Biochemist: This site on dephospho-CoA kinase mixes greasy side chains with acids and bases. How does a small helical binder cover the former without stranding the latter away from water?

The target sequence is MKKIAVTGAFGSGKSTLCQVLKELGADVVDADSIGHKLLEGQDREAVIKLLGPEIVTGDRIDRRKVAEIVFNNPKKLKALEQILHPHIIENIKQASVHSNLFVAEIPLLFETGWDQWFDLTVCVTRNLSKAHPEYAKRMANQFPQTIKAEKSDIVIENNGSLKQLKTKAKQLYKEISRHV

The 74-residue starting binder is LEELKEEFIKLLKKLIKDPSSENWEDAQDAFEYWKMMVYESKEDGSLSPEMLEAFEEYERAHNAIMMVLSKEDD

Folding the sequences together gives this model.
Amino acid sequence: MKKIAVTGAFGSGKSTLCQVLKELGADVVDADSIGHKLLEGQDREAVIKLLGPEIVTGDRIDRRKVAEIVFNNPKKLKALEQILHPHIIENIKQASVHSNLFVAEIPLLFETGWDQWFDLTVCVTRNLSKAHPEYAKRMANQFPQTIKAEKSDIVIENNGSLKQLKTKAKQLYKEISRHV
Amino acid sequence: LEELKEEFIKLLKKLIKDPSSENWEDAQDAFEYWKMMVYESKEDGSLSPEMLEAFEEYERAHNAIMMVLSKEDD
């Protein structure tokens, strides 16, 4: 079994890359989807108790209300992480059982320290086209692209077409699956 | 550093109100820029304890909010 983690900033194309790997035969999971399922399932009652019943709209947890509360309350933020993070990584590990080629999409791979469980880390990057003006000025003066790219084993640049990204994903698949 | 923190906080609040792709990119870019400058200040010894504490607190908030508001399961 080979365990692959795919990370990158929002909008980098990591989901597209992972979808191609899935279509080619990898077992793929998404850490954020697991987190959302935990909010509505295993961890729902604990999260409502922590954050209050006002986070429920209709019969579902309103994730914007969750974000507003934890933004303004560091203690509740830490408690929410302590509820969710152990269960997310446990579910990722359980999903990998019986897999020959396992891929997990984890936006916060290095921030959580979960990178240590994987055999190979992949970062998908995209050029900052409309970055904050002060950030763009600094980038023109030798600023590194991303910290995630520096920590990853493989970097895939998504600066071209969707077809080009899909081609890079197919090449990655050939590389990670050539074990016999 | 205080100006970068305030810019990130502003953009993160905007994202919470409206989780569009543009607001996600803006908040993500502001966070990465602030993080880089915090690390540079830590390496050169100019980072105040107050700024380090604020950065660590908002790094947690950033990480949690990005996960919570993610649209990847759609």

Structural biologist: Every structure and outcome here comes from computation, with nothing measured at the bench. Each design mutates the best binder so far, the incumbent, and is compared with it.

Biochemist: Take binder S21->R, in helix 2. The serine grazes target F10.

Structural biologist: The predicted effect is neutral. Arginine only brushes target F10 and G11, and binder E25 loses its salt bridge to target R126 at no evident cost.

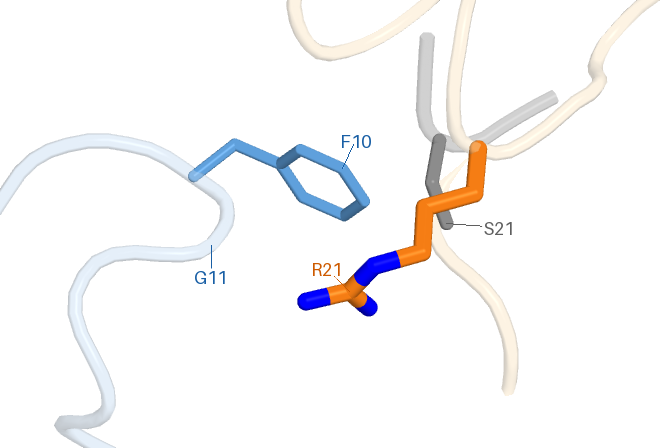
S21->R beside target F10 and G11, with the old side chain gray, the new one orange and target residues blue. Dashes in these pictures mark polar contacts in a single prediction; the text counts only contacts that most of the models share.

Biochemist: What about E25->G with I65->F? The glutamate pairs with target R126, and the isoleucine, in helix 3, rests on target A67 and F71.

Structural biologist: This design ranks far worse, with no reliable bound pose. Glycine may destabilize helix 2, or phenylalanine may crowd the interface.

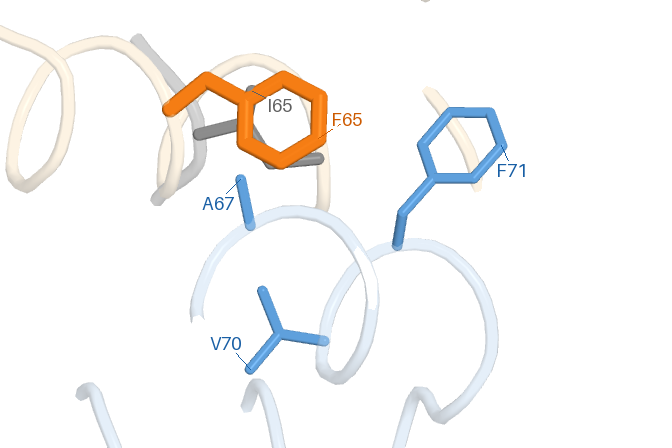
I65->F with target A67, V70 and F71.

Biochemist: And I9->V, in helix 1, at the fringe of target F71?

Structural biologist: Predicted binding is essentially unchanged. Valine skims the same ring, so the missing methyl probably contributes little.

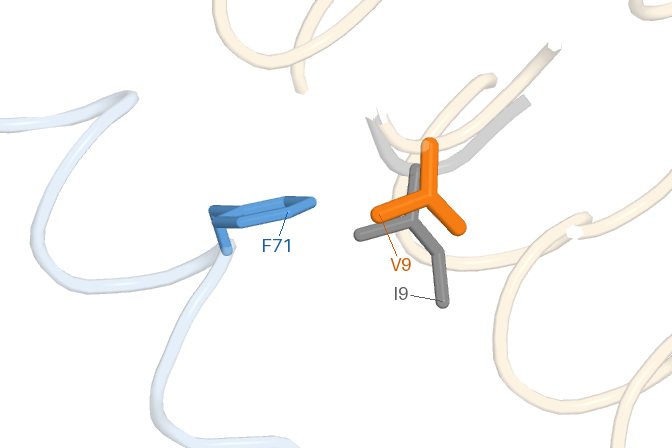
I9->V near target F71.

Biochemist: In helix 3, alanine just reaches target L77. What does A61->I do?

Structural biologist: It is predicted to strengthen binding and joins the incumbent. Isoleucine meets both target F71 and L77, probably filling a hydrophobic gap, although binder Y58 and I65 lose contact with F71.

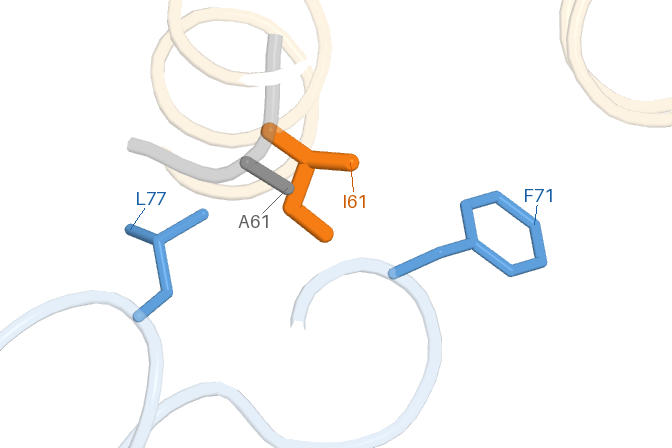
A61->I with target F71 and L77.

Biochemist: How about S70->V, in the tail? Serine lies against target D32, and its backbone hydrogen-bonds to target R63.

Structural biologist: That is expected to hurt. Valine loses both contacts and only grazes target H36. Its branching may shift the tail in this design.

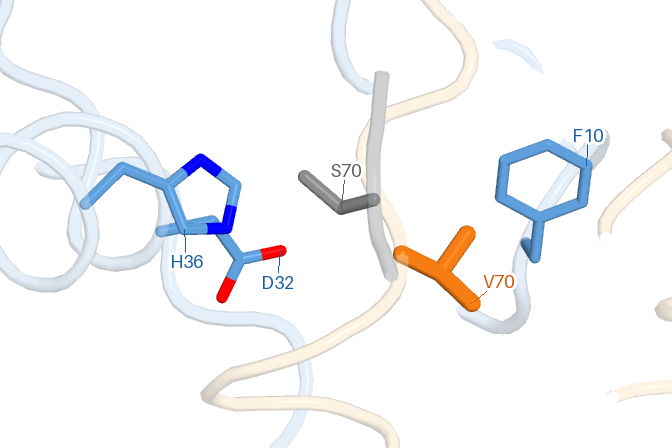
S70->V with target F10, D32 and H36.

Biochemist: Consider Q28->F with V68->H. Glutamine contacts target A9 and F10. Valine sits on target R63 and V66, with backbone hydrogen bonds to H36 and R63.

Structural biologist: The predicted effect is strongly negative, and no trustworthy pose emerges. Either ring might fit poorly, and histidine brings polar atoms to a hydrophobic contact, but their effects can't be separated.

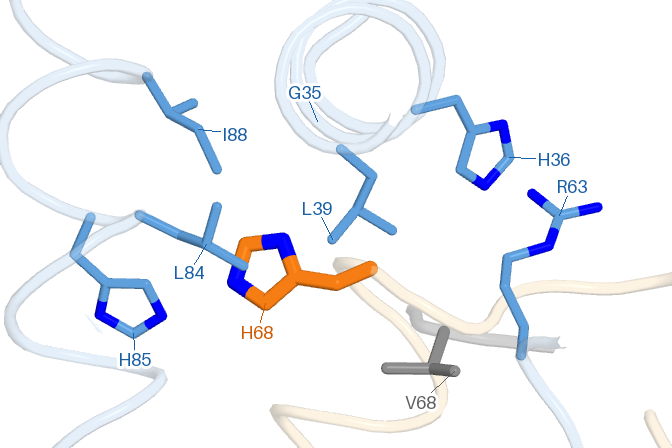
V68->H amid target H36, L39, R63 and L84.

Biochemist: What of D74->E? The terminal aspartate hardly reaches target K37.

Structural biologist: It ranks level with the incumbent. Glutamate finds no lasting partner, as one might expect at a mobile chain end.

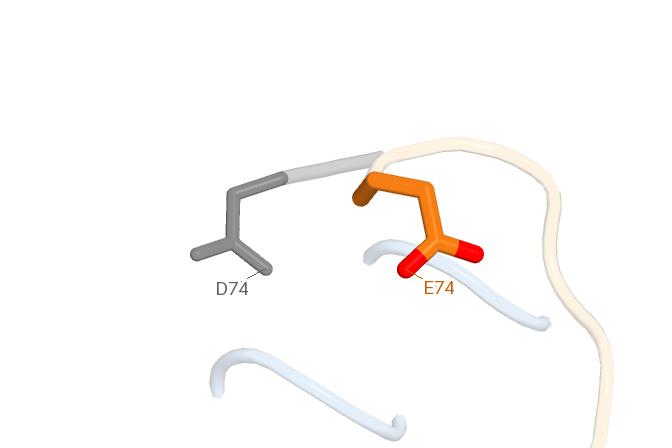
D74->E, with the old binder overlaid on the new pose and no target residue close enough to draw.

Biochemist: Suppose those two positions take V68->L and D74->Q, replacing the valine on target R63 and V66 and the aspartate near target K37.

Structural biologist: The pair is computed to be favorable and is carried forward. Leucine packs against target V66 and A67, keeping the backbone bond to R63 though not to H36. Glutamine makes no stable contact, so leucine's longer hydrophobic reach is the likelier cause, though it isn't isolated.

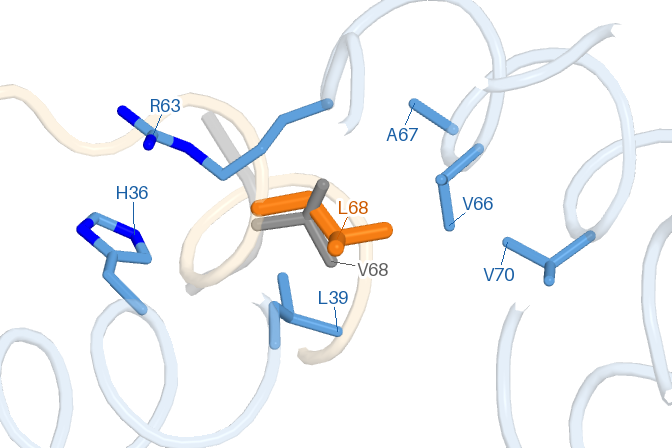
V68->L with target H36, R63, V66 and A67.

Biochemist: And L12->F with E32->R? The originals lean on target F71 and L128, respectively.

Structural biologist: Together they are predicted to weaken binding. Both contacts persist, arginine hydrogen-bonds to the backbone of target R126, and binder Y58 and I65 regain target F71. Those contacts don't explain the decline.

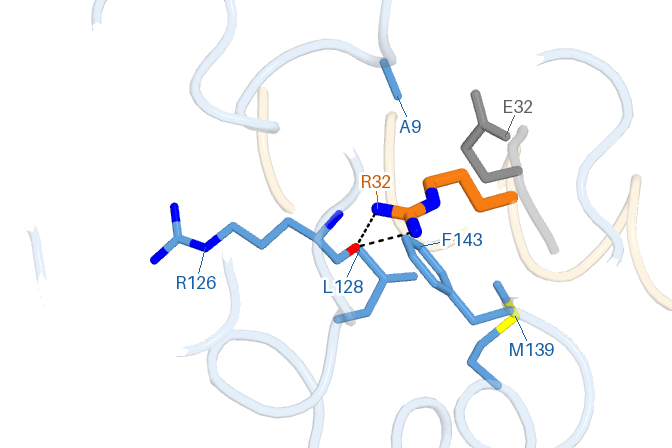
E32->R near target R126, L128 and M139.

Biochemist: Now E40->D with E59->Q. Binder E40 forms a salt bridge with target R138, while E59 lies near another acid, target E111.

Structural biologist: The predicted effect is negligible. Aspartate trades the bridge for contact with target F143, and glutamine removes the like-charge pairing. These may cancel, or both may matter little.

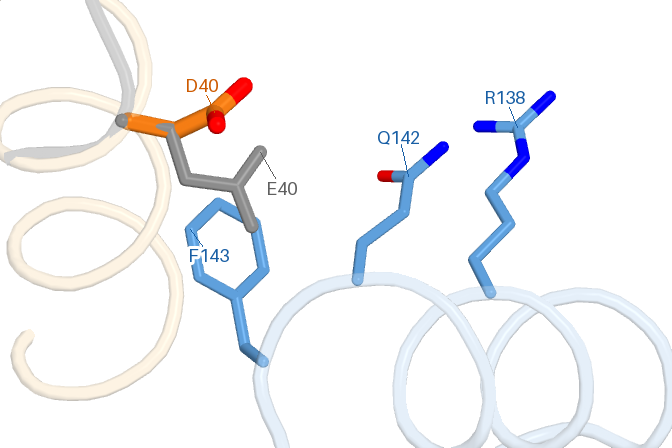
E40->D with target R138, Q142 and F143.

Biochemist: What about Q28->E, where glutamine rests on target F10?

Structural biologist: It is expected neither to help nor to hurt. Glutamate touches target A9 and F10, so similar shape seems to count more than charge here.

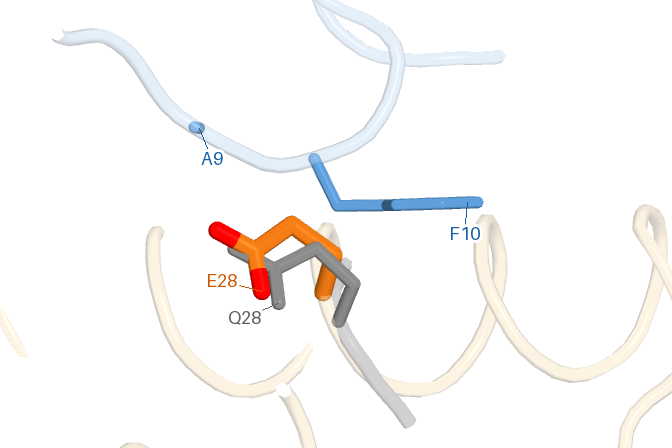
Q28->E beside target A9 and F10.

Biochemist: Take M36->R with D73->N. Methionine contacts target Y135, and aspartate brushes target S33.

Structural biologist: The ranking barely moves. Arginine lies against target M139 and asparagine against target H36, apparently swapping contacts of similar worth.

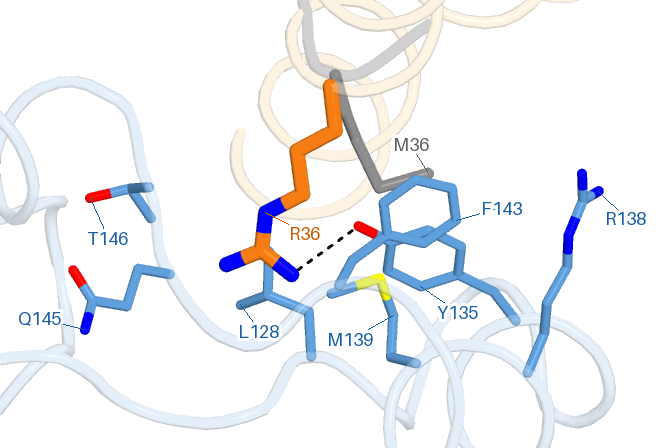
M36->R among target Y135, R138, M139 and F143.

Biochemist: And K17->R with A64->I? Lysine skims target R64, and alanine sits on target L77.

Structural biologist: This combination is computed to be unfavorable. Arginine still only skims R64, while isoleucine contacts target L77 and E81. A rigid, branched group beside that acid might fit badly, but either mutation could be responsible.

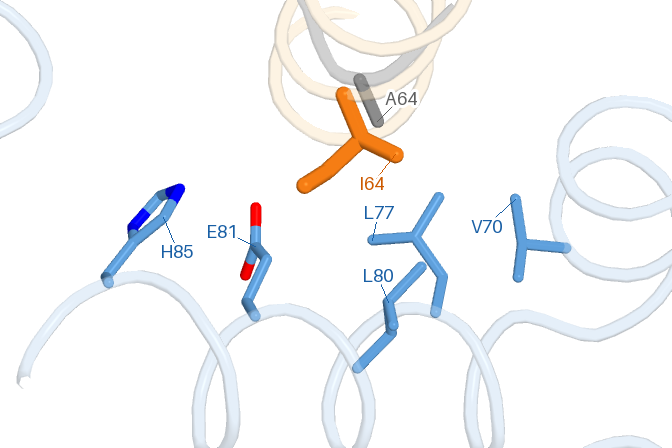
A64->I with target V70, L77, L80 and E81.

Biochemist: How do Y39->V and S70->A fare? Tyrosine covers target I147, and serine contacts target D32 and R63.

Structural biologist: No appreciable change in binding is predicted. Valine scarcely reaches I147, while alanine keeps both contacts, including the backbone bond. Neither the ring nor the hydroxyl of serine appears essential.

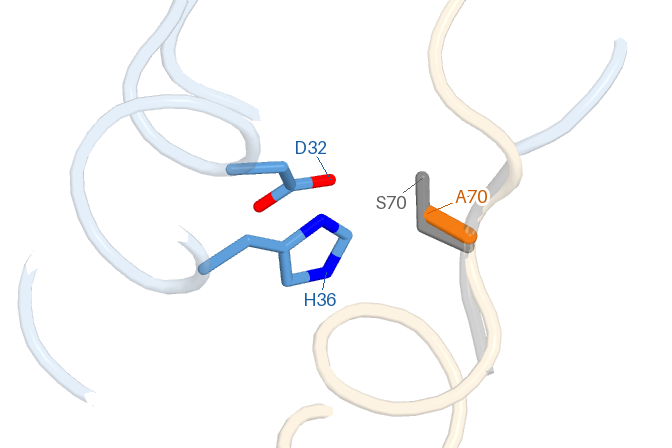
S70->A beside target D32 and H36.

Biochemist: What if I9->V, at the edge of target F71, accompanies L69->Y, where leucine lies on target R64 and A67?

Structural biologist: That design ranks worse, although both positions keep their partners. Since I9->V alone was neutral in an earlier design, I suspect tyrosine's bulk, but the contacts show no clear cause.

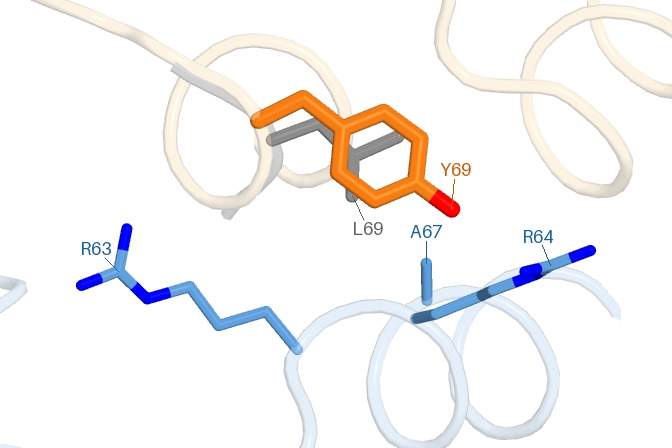
L69->Y with target R63, R64 and A67.

Biochemist: And D26->E with Y39->M? Aspartate has no regular partner, and tyrosine contacts target I147.

Structural biologist: The pair is computed to be neutral. Neither new side chain holds on to the target, again suggesting that the I147 contact is dispensable.

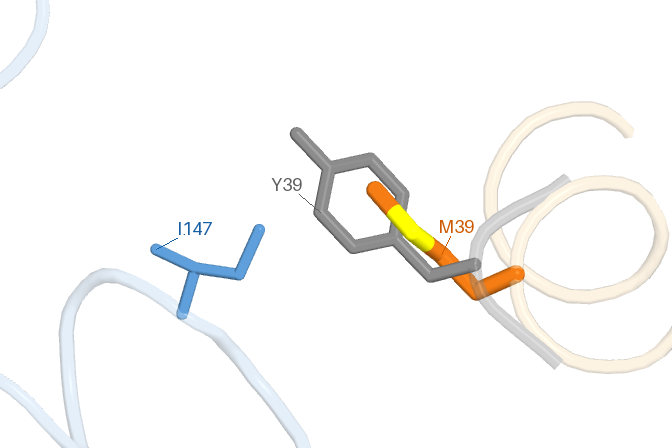
Y39->M near target I147.

Biochemist: Consider S20->T with I65->V. The loop serine makes no consistent contact, and isoleucine rests on target A67.

Structural biologist: The predicted effect is positive, and both enter the incumbent. Threonine stays clear of the target and valine keeps A67. Elsewhere, binder W24 gains target G11, binder H62 gains target F10, and binder Y33 hydrogen-bonds to target R138. A smaller side chain may let the helices settle, though threonine could also reshape the loop.

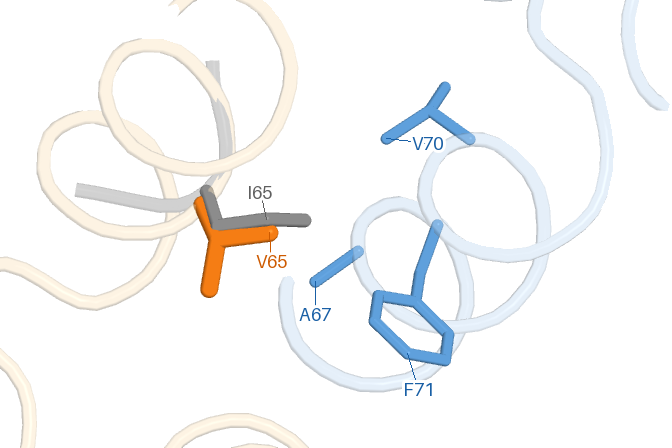
I65->V with target A67, V70 and F71.

Biochemist: What about A64->M with S70->V? Alanine now only grazes target L77, and serine's backbone bonds to target R63.

Structural biologist: This ranks about even with the incumbent. Flexible methionine reaches target L77, L80 and E81, while valine touches target D32 without the backbone bond. Methionine may offset valine's earlier penalty, or that penalty may depend on its surroundings.

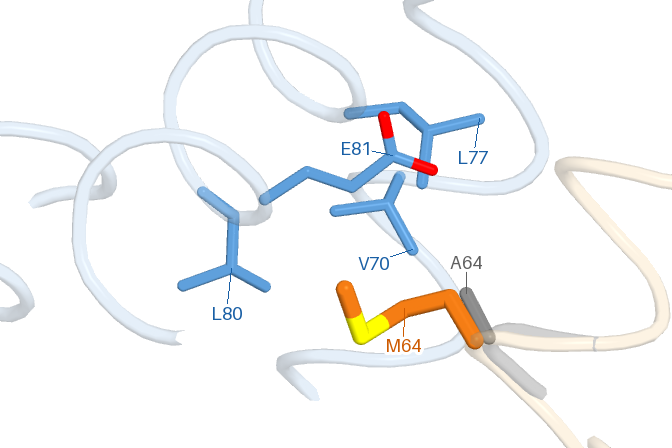
A64->M with target V70, L77, L80 and E81.

Biochemist: Which design comes out best overall?

Structural biologist: The one carrying S20->T, A61->I, I65->V, V68->L and D74->Q. It ranks far better than the start, and its interface is predicted with confidence.

Its sequence is LEELKEEFIKLLKKLIKDPTSENWEDAQDAFEYWKMMVYESKEDGSLSPEMLEAFEEYERIHNAVMMLLSKEDQ

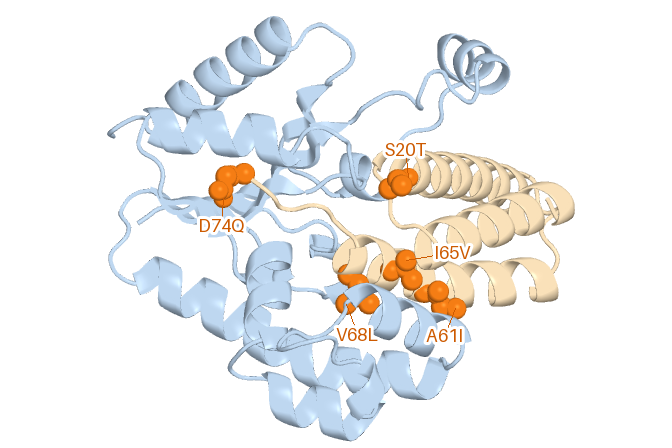
The whole final complex, with the target pale blue, the binder pale orange and side chains that differ from the start as orange spheres.

Biochemist: So what does this target want from a binder?

Structural biologist: The predictions favor well-fitted aliphatic side chains along the target stretch from R63 to L77. The clearest case is isoleucine at binder position 61, spanning target F71 and L77. They also favor valine at 65 and leucine at 68, though each arrived with another mutation, and retaining leucine at 69. Binder L12, K13 and I16 cover target F71 from helix 1.

In the model, binder W24, Q28, H62 and M66 gather on target F10. Polar anchors include binder R60 with target E81, binder Y33 with target R138, and the backbone of binder 68 and 70 with target R63. Most of those residues were never varied, so their importance is inferred. Binder positions 39 and 74 look tolerant.

The predictions discourage rings at binder 12, 28, 65, 68 and 69, although each was tried only in a pair, and suggest caution with branched side chains at 64 and 70. They favor filling the hydrophobic gap beside target F71 and L77 without crowding the positions around it.